Side-chain changes in a minibinder against a YopX domain protein

The target was a bacterial YopX protein domain-containing protein: MKMKKTYFVYRDSEALERQSDGAEFCKIPEFYDEQIYFYCDEYMLFWASIEDVGDLNKARDFKLKDNIVPATLEEISDEGLIGYIDTVKQYNIENGKVVGINYIHLDS

The starting minibinder was: QPQSWAIILMRIIKILAKDLPEPAQDAISAGIALVRKEPEMDSEEGIEALFRLLEIAEELAEEQQ

The two are predicted to dock like this:
Amino acid sequence: MKMKKTYFVYRDSEALERQSDGAEFCKIPEFYDEQIYFYCDEYMLFWASIEDVGDLNKARDFKLKDNIVPATLEEISDEGLIGYIDTVKQYNIENGKVVGINYIHLDS
Amino acid sequence: QPQSWAIILMRIIKILAKDLPEPAQDAISAGIALVRKEPEMDSEEGIEALFRLLEIAEELAEEQQ
């Protein structure tokens, strides 16, 4: 079975450097709080606010990588954050396994 | 640096539609072009129209299943 899982990404934070994979807009269903979190897969770290992304003093390590879900465009829009999206990250999944990752950068 | 919401949504819709058959991709692109011609495409109405295009793209993708 082939699937795609799509995350919207904020990469242009000066604190994360432009070469990083950025922070994914996600939700943590286990928290039941309806809050958007910002997850950096490279560091395995979360932030609760877009302004804090990359600030290691405000980062949290929830150890919940497999328990996050993508935030939808509607959810990101409701928080007023559409303008921060600069990259689309697509996981290609076959038979429950990630077989590829595509990064598609949005031009300014 | 935050960008225009309408432009970002248009680009995302095109990315999400890339797996659709070419006629469906062409229809989505035509819808985007109409919104882009509106003088207030970043208005609430323009943004709503783009979310409706996203819904259409998602429905067409389900029909491919």
């Amino acid at each position: 079975m082939k699937m795609k899982k799509t995350y919207f990404v904020y990469r242009d934070s000066e604190a994360l450097e432009r070469q990083s994979d950025g922070a994914e807009f996600c939700k943590i269903p286990e928290f039941y709080d309806e809050q958007i979190y910002f997850y950096c897969d490279e560091y395995m770290l979360f932030w609760a606010s877009i302004e804090d992304v990359g600030d290691l003093n405000k980062a949290r390590d929830f150890k919940l990588k497999d328990n996050i879900v993508p935030a939808t465009l509607e959810e990101i829009s409701d928080e007023g954050l559409i303008g921060y999206i600069d990259t689309v990250k697509q996981y290609n999944i076959e038979n429950g396994k990630v077989v590829g990752i595509n990064y598609i950068h949005l031009d300014s | 640096q935050p960008q225009s919401w309408a432009i970002i949504l248009m680009r995302i819709i095109k990315i999400l539609a890339k797996d659709l058959p070419e006629p469906a991709q062409d229809a989505i692109s035509a819808g985007i072009a109409l919104v882009r011609k509106e003088p207030e495409m970043d208005s609430e109405e323009g943004i709503e129209a783009l979310f409706r295009l996203l819904e259409i793209a998602e429905e067409l993708a389900e029909e491919q299943q």

All structures and outcomes here were computed rather than measured, with each shift in binding reflecting how a structure prediction model rated that variant's interface.

The first step, Q3R/L16R, was predicted to bind worse than the starting design, which remained the reference. The binder's loop residue Q3 had made a backbone-to-backbone hydrogen bond with target G83 and rested against S108, while L16 in helix 1 had only grazed target T6 and Q90. The variant could not be placed reliably, so neither arginine's role was clear.

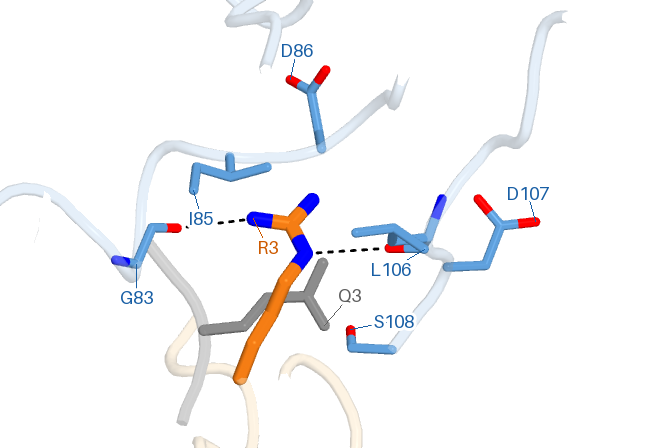
Binder change Q3R near target G83 and S108, with the old side chain gray, the new one orange and target residues blue. Dashes in these pictures mark polar contacts in a single prediction; a bond that most other predictions lack is treated as absent in the text.

I8V/L16E was strongly favored by the calculation and became the reference. In helix 1, the smaller V8 kept isoleucine's contacts with target I82 and I85 but not G83. E16 found no steady partner, and binder F51 lost contact with target E74. Glutamate may have suited a largely exposed position better than leucine, but the contacts did not explain the gain, and neither change was tested alone.

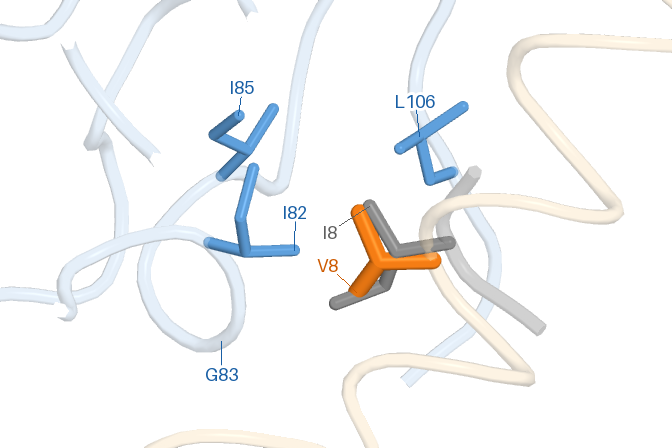
Binder change I8V beside target I82, G83 and I85.

With Q3T/F51Q, the design was far less likely to bind, by the model. F51 in helix 3 had lain against target L73 and S77. No dependable pose emerged, but polar glutamine plausibly covered that leucine poorly, and threonine may have disturbed the loop's bond to target G83.

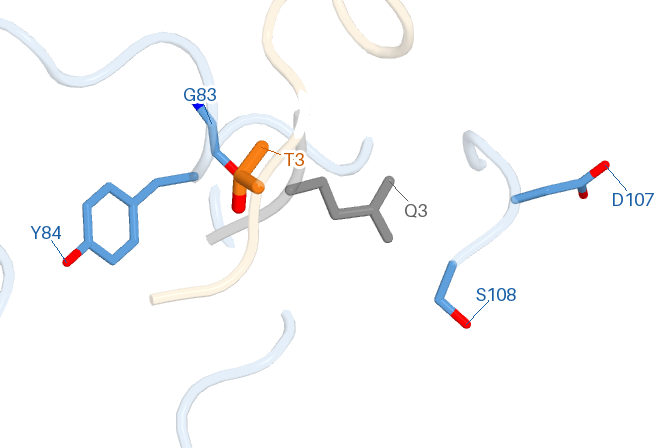
Binder change Q3T, overlaid on the reference pose, near target G83 and S108.

Q3Y/R11Y was far inferior by the score. Binder R11 in helix 1 had touched target L106 and D107 and hydrogen-bonded to the D107 backbone. Both changes thus put bulky rings at hydrogen-bonding positions, although the resulting complex was too uncertain to show whether those bonds survived.

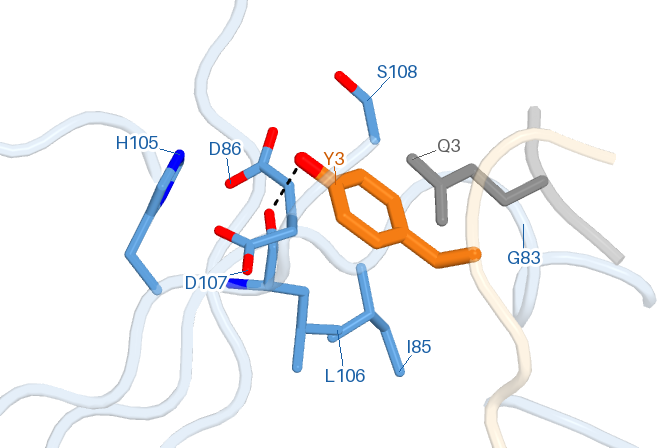
Binder change Q3Y among target G83, D86, H105 and S108.

The calculation strongly disfavored V8I/I12F. Binder position 8, facing target I82 and I85, regained its original side chain, while I12 in helix 1 had been nestled against target F8 and L73. Enlarging two residues a helical turn apart may have crowded this hydrophobic face, though there was no trustworthy pose to confirm it.

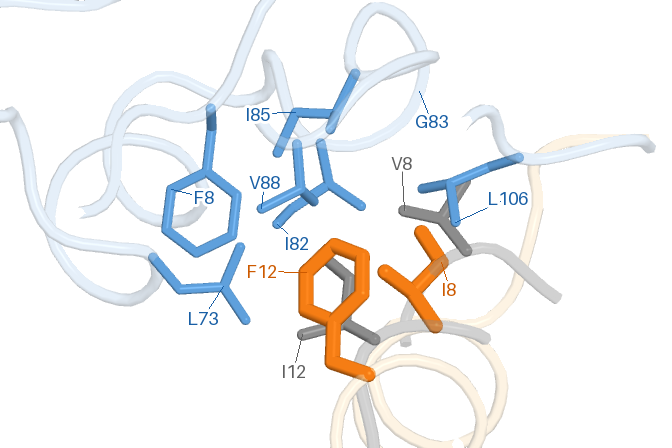
Binder changes V8I and I12F with target F8, L73, I82 and I85.

I12L/F51L was predicted to bind much worse. L12 still reached target L73 but lost F8, and L51 made no steady contact where phenylalanine had met target L73 and S77. A salt bridge appeared between binder E16 and target K5, and binder Q65 touched target M1, apparently without compensating. Both changes preserved hydrophobicity, which suggested that shape and reach mattered too.

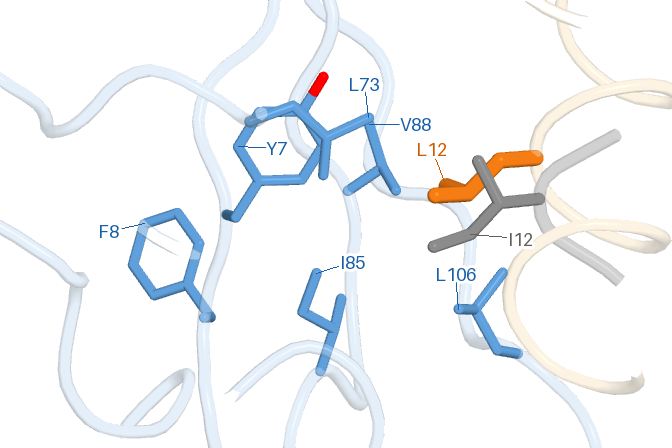
Binder change I12L facing target F8, L73 and V88.

Next came Q3S/L9F, which the model rated far less likely to bind. L9 in helix 1 had fitted against target L73 and I82. The variant's placement was uncertain; phenylalanine may have been too large there, or serine too short to replace binder Q3 against target S108.

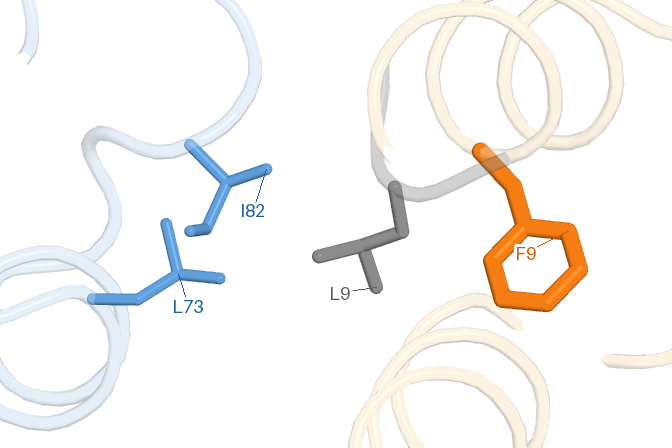
Binder change L9F, superimposed on the reference pose, beside target L73 and I82.

R11Y/I12A was heavily disfavored by the calculation. Alanine removed most of the side chain that had met target F8 and L73, and tyrosine replaced the binder's hydrogen-bond partner for target D107. A gap in the hydrophobic packing was a reasonable inference, but the model settled on no clear arrangement.

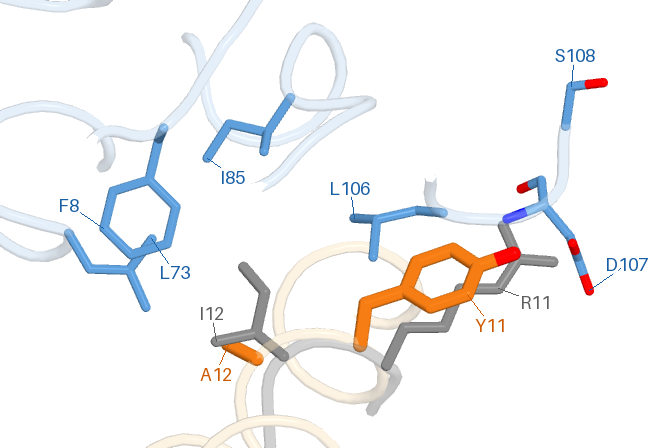
Binder changes R11Y and I12A, laid onto the reference pose, with target F8, L73, L106 and D107.

I12A/D19L was also much inferior by the score, with no reliable pose. The binder's loop residue D19 had formed a salt bridge with target K4 in the starting design but only brushed it in the reference. Leucine removed that complementary charge, while alanine again shortened the side chain facing target F8 and L73.

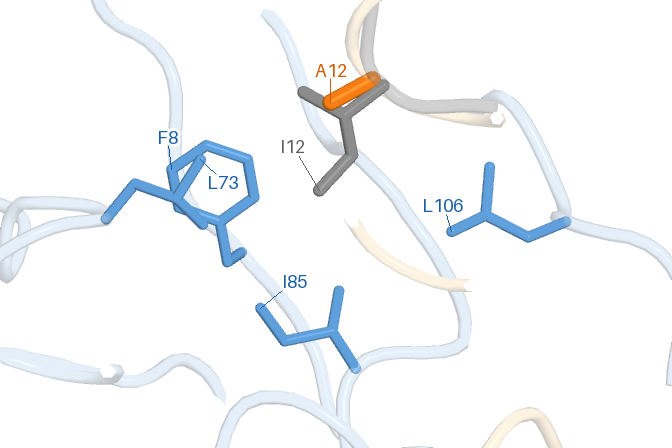
Binder change I12A, overlaid on the reference pose, opposite target F8 and L73.

For P2K/I12Y, predicted binding was far worse. The binder's loop residue P2 had sat against target G83 and Y84. Lysine may have loosened that loop, and tyrosine brought bulk and a hydroxyl to the position facing target F8 and L73. The new contacts could not be determined.

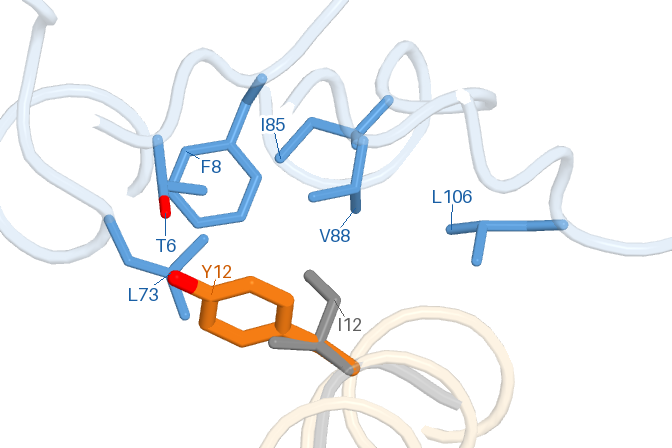
Binder change I12Y, placed on the reference pose, near target T6, F8 and L73.

R11Y/K18G left the design much less likely to bind, by the model, and without a credible pose. K18, at the end of helix 1, had stood near the like-charged target K4. Any relief from removing that charge was apparently outweighed, perhaps by glycine weakening the helix or by tyrosine fitting poorly against target L106 and D107.

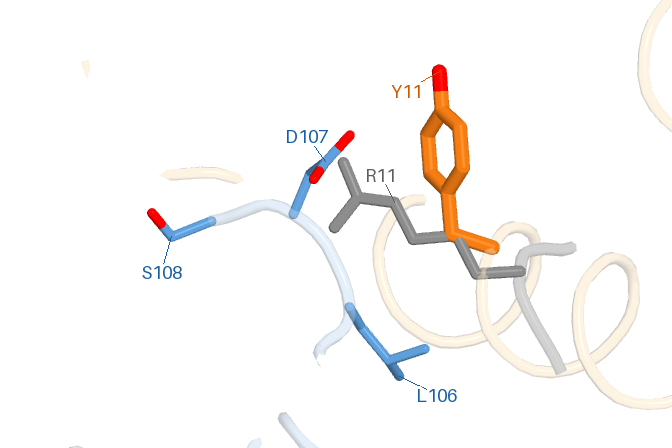
Binder change R11Y, superimposed on the reference pose, by target L106, D107 and S108.

By the score, W5L/I15W was far inferior. Near opposite ends of helix 1, W5 had covered target S77, G80 and I82, and I15 had met target I104. Leucine offered less surface at the first site and tryptophan demanded more room at the second, but the pose was too doubtful to show which mattered.

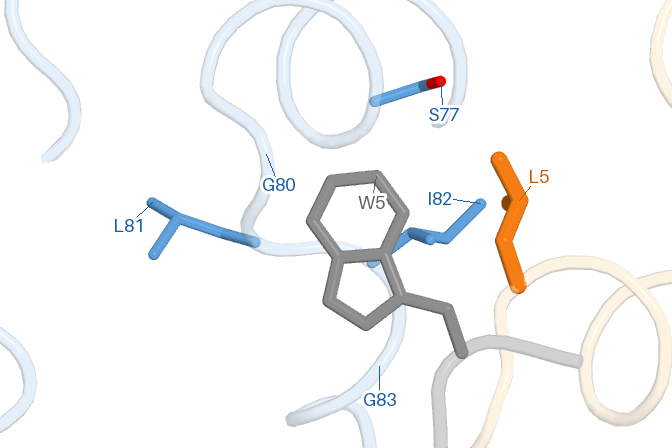
Binder change W5L beside target S77, G80 and I82.

P2A/W5Y was predicted to bind much worse. A2 retained proline's contacts with target G83 and Y84. Y5 kept target G80 and I82, exchanged S77 for G83, and hydrogen-bonded to the backbone of G80 and L81. These contacts did not readily explain so large a drop; tryptophan's broad ring or proline's rigidity may have been worth more than the added bonds.

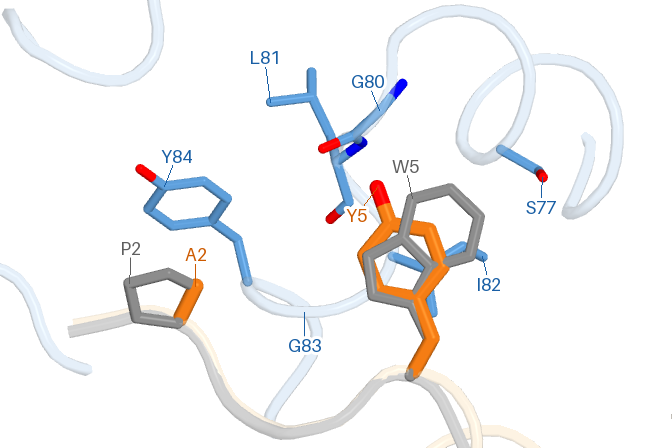
Binder changes P2A and W5Y with target S77, G80, L81 and Y84.

The calculation disfavored W5R/I15K. R5 held on to target I82 but lost S77 and G80, while K15 still lay against target I104. Elsewhere, binder I12 traded target F8 for V88, binder F51 gained target I82, and binder E16 formed a salt bridge with target K5. The long aliphatic stems of arginine and lysine may have partly replaced the hydrophobic side chains.

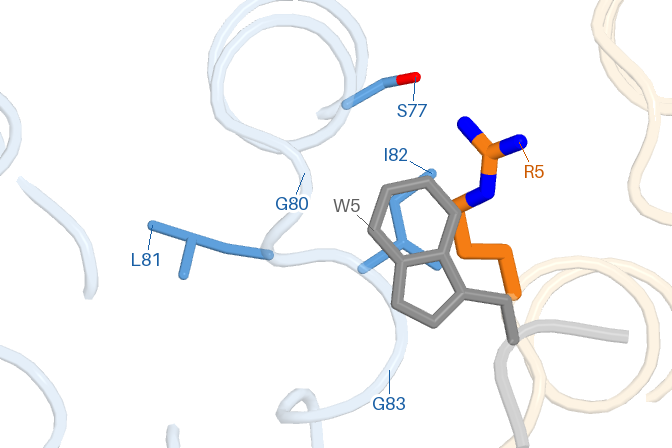
Binder change W5R near target S77, G80 and I82.

Q3R/L54E was far less likely to bind, by the model. L54 in helix 3 had made only glancing contact with target L73. Glutamate there might have put a charge beside hydrophobic surface or unsettled the binder's fold, while arginine again altered the loop at target G83. Neither idea could be checked in the poorly defined complex.

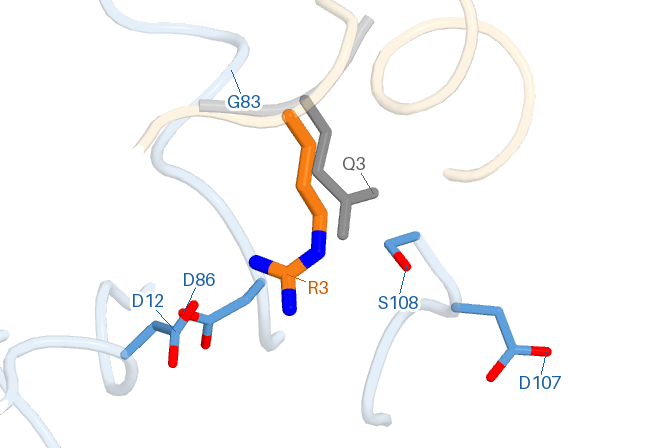
Binder change Q3R among target G83, D86, D107 and S108.

Q3Y/K18L was strongly disfavored as well, and its binding position was unresolved. Leucine, unlike glycine, suits a helix, yet this second way of removing the charge near target K4 did not rescue the pair. Suspicion fell on the tyrosine in the binder's loop, though it was not tested alone.

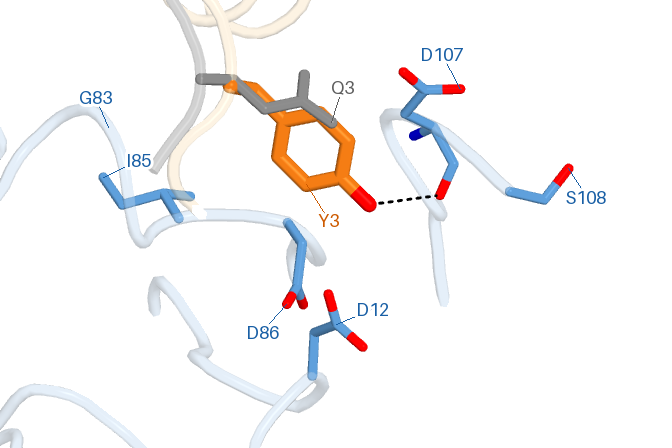
Binder change Q3Y near target G83, I85, D86 and S108.

W5H/I12M was predicted to bind far worse. Histidine offered a smaller, more polar ring where tryptophan had met target S77, G80 and I82, and flexible methionine replaced the branched side chain at target F8 and L73. Looser packing was a plausible cause, although the model gave no firm placement.

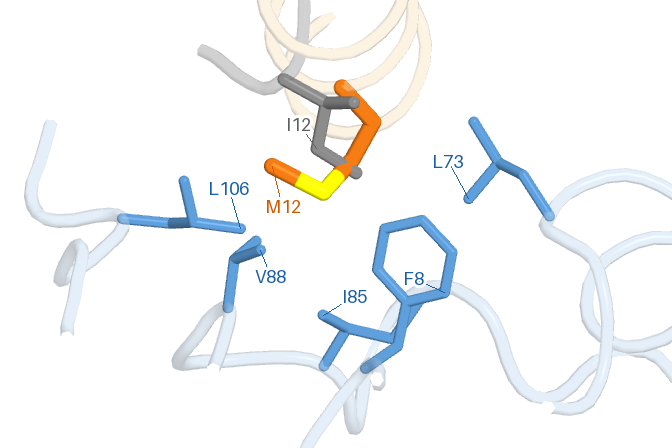
Binder change I12M facing target F8, L73 and I85.

R11N/E40D was far superior by the score and became the reference. N11 kept the contact with target L106 and the hydrogen bond to the D107 backbone, but no longer packed against D107. Binder position 40, in a loop, had no steady target contact before or after. A short amide may have made the same bond with less loss of flexibility than arginine, though a contribution from E40D could not be excluded.

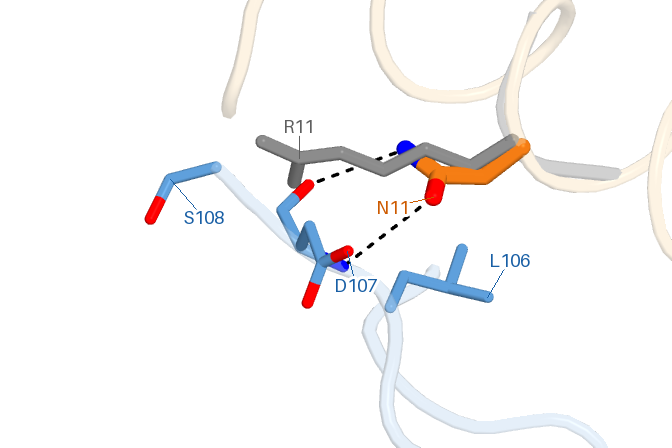
Binder change R11N beside target L106, D107 and S108.

The best design overall carried I8V/R11N/L16E/E40D, had a confidently modelled interface, and was predicted to bind far better than the start: QPQSWAIVLMNIIKIEAKDLPEPAQDAISAGIALVRKEPDMDSEEGIEALFRLLEIAEELAEEQQ

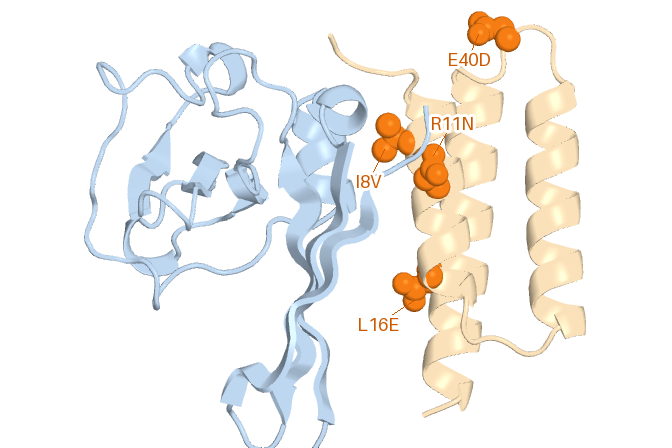
The whole final complex, with the target pale blue, the binder pale orange and side chains that differ from the start as orange spheres.

For this target, the predictions favored a closely fitted hydrophobic face on binder helix 1. It had a broad ring at W5 against target S77, G80 and I82, and aliphatic side chains elsewhere: V8 against target I82 and I85, L9 against target L73 and I82, I12 against target F8 and L73, and I15 against target V88 and I104. From helix 3, aromatic F51 added cover over target L73 and S77. At the edges, binder P2 rested on target G83 and Y84, while binder Q3 and the compact, polar N11 hydrogen-bonded to the target backbone at G83 and D107, respectively. Glutamate was accommodated at binder position 16.

Because all changes came in pairs, the cautions for individual binder positions remained inferences. The calculation disfavored every variant that replaced Q3, W5, I12 or F51, or put tyrosine at position 11. Its preference was to preserve the shape of the hydrophobic face, and to avoid trading that fit for extra hydrogen bonds or peripheral salt bridges.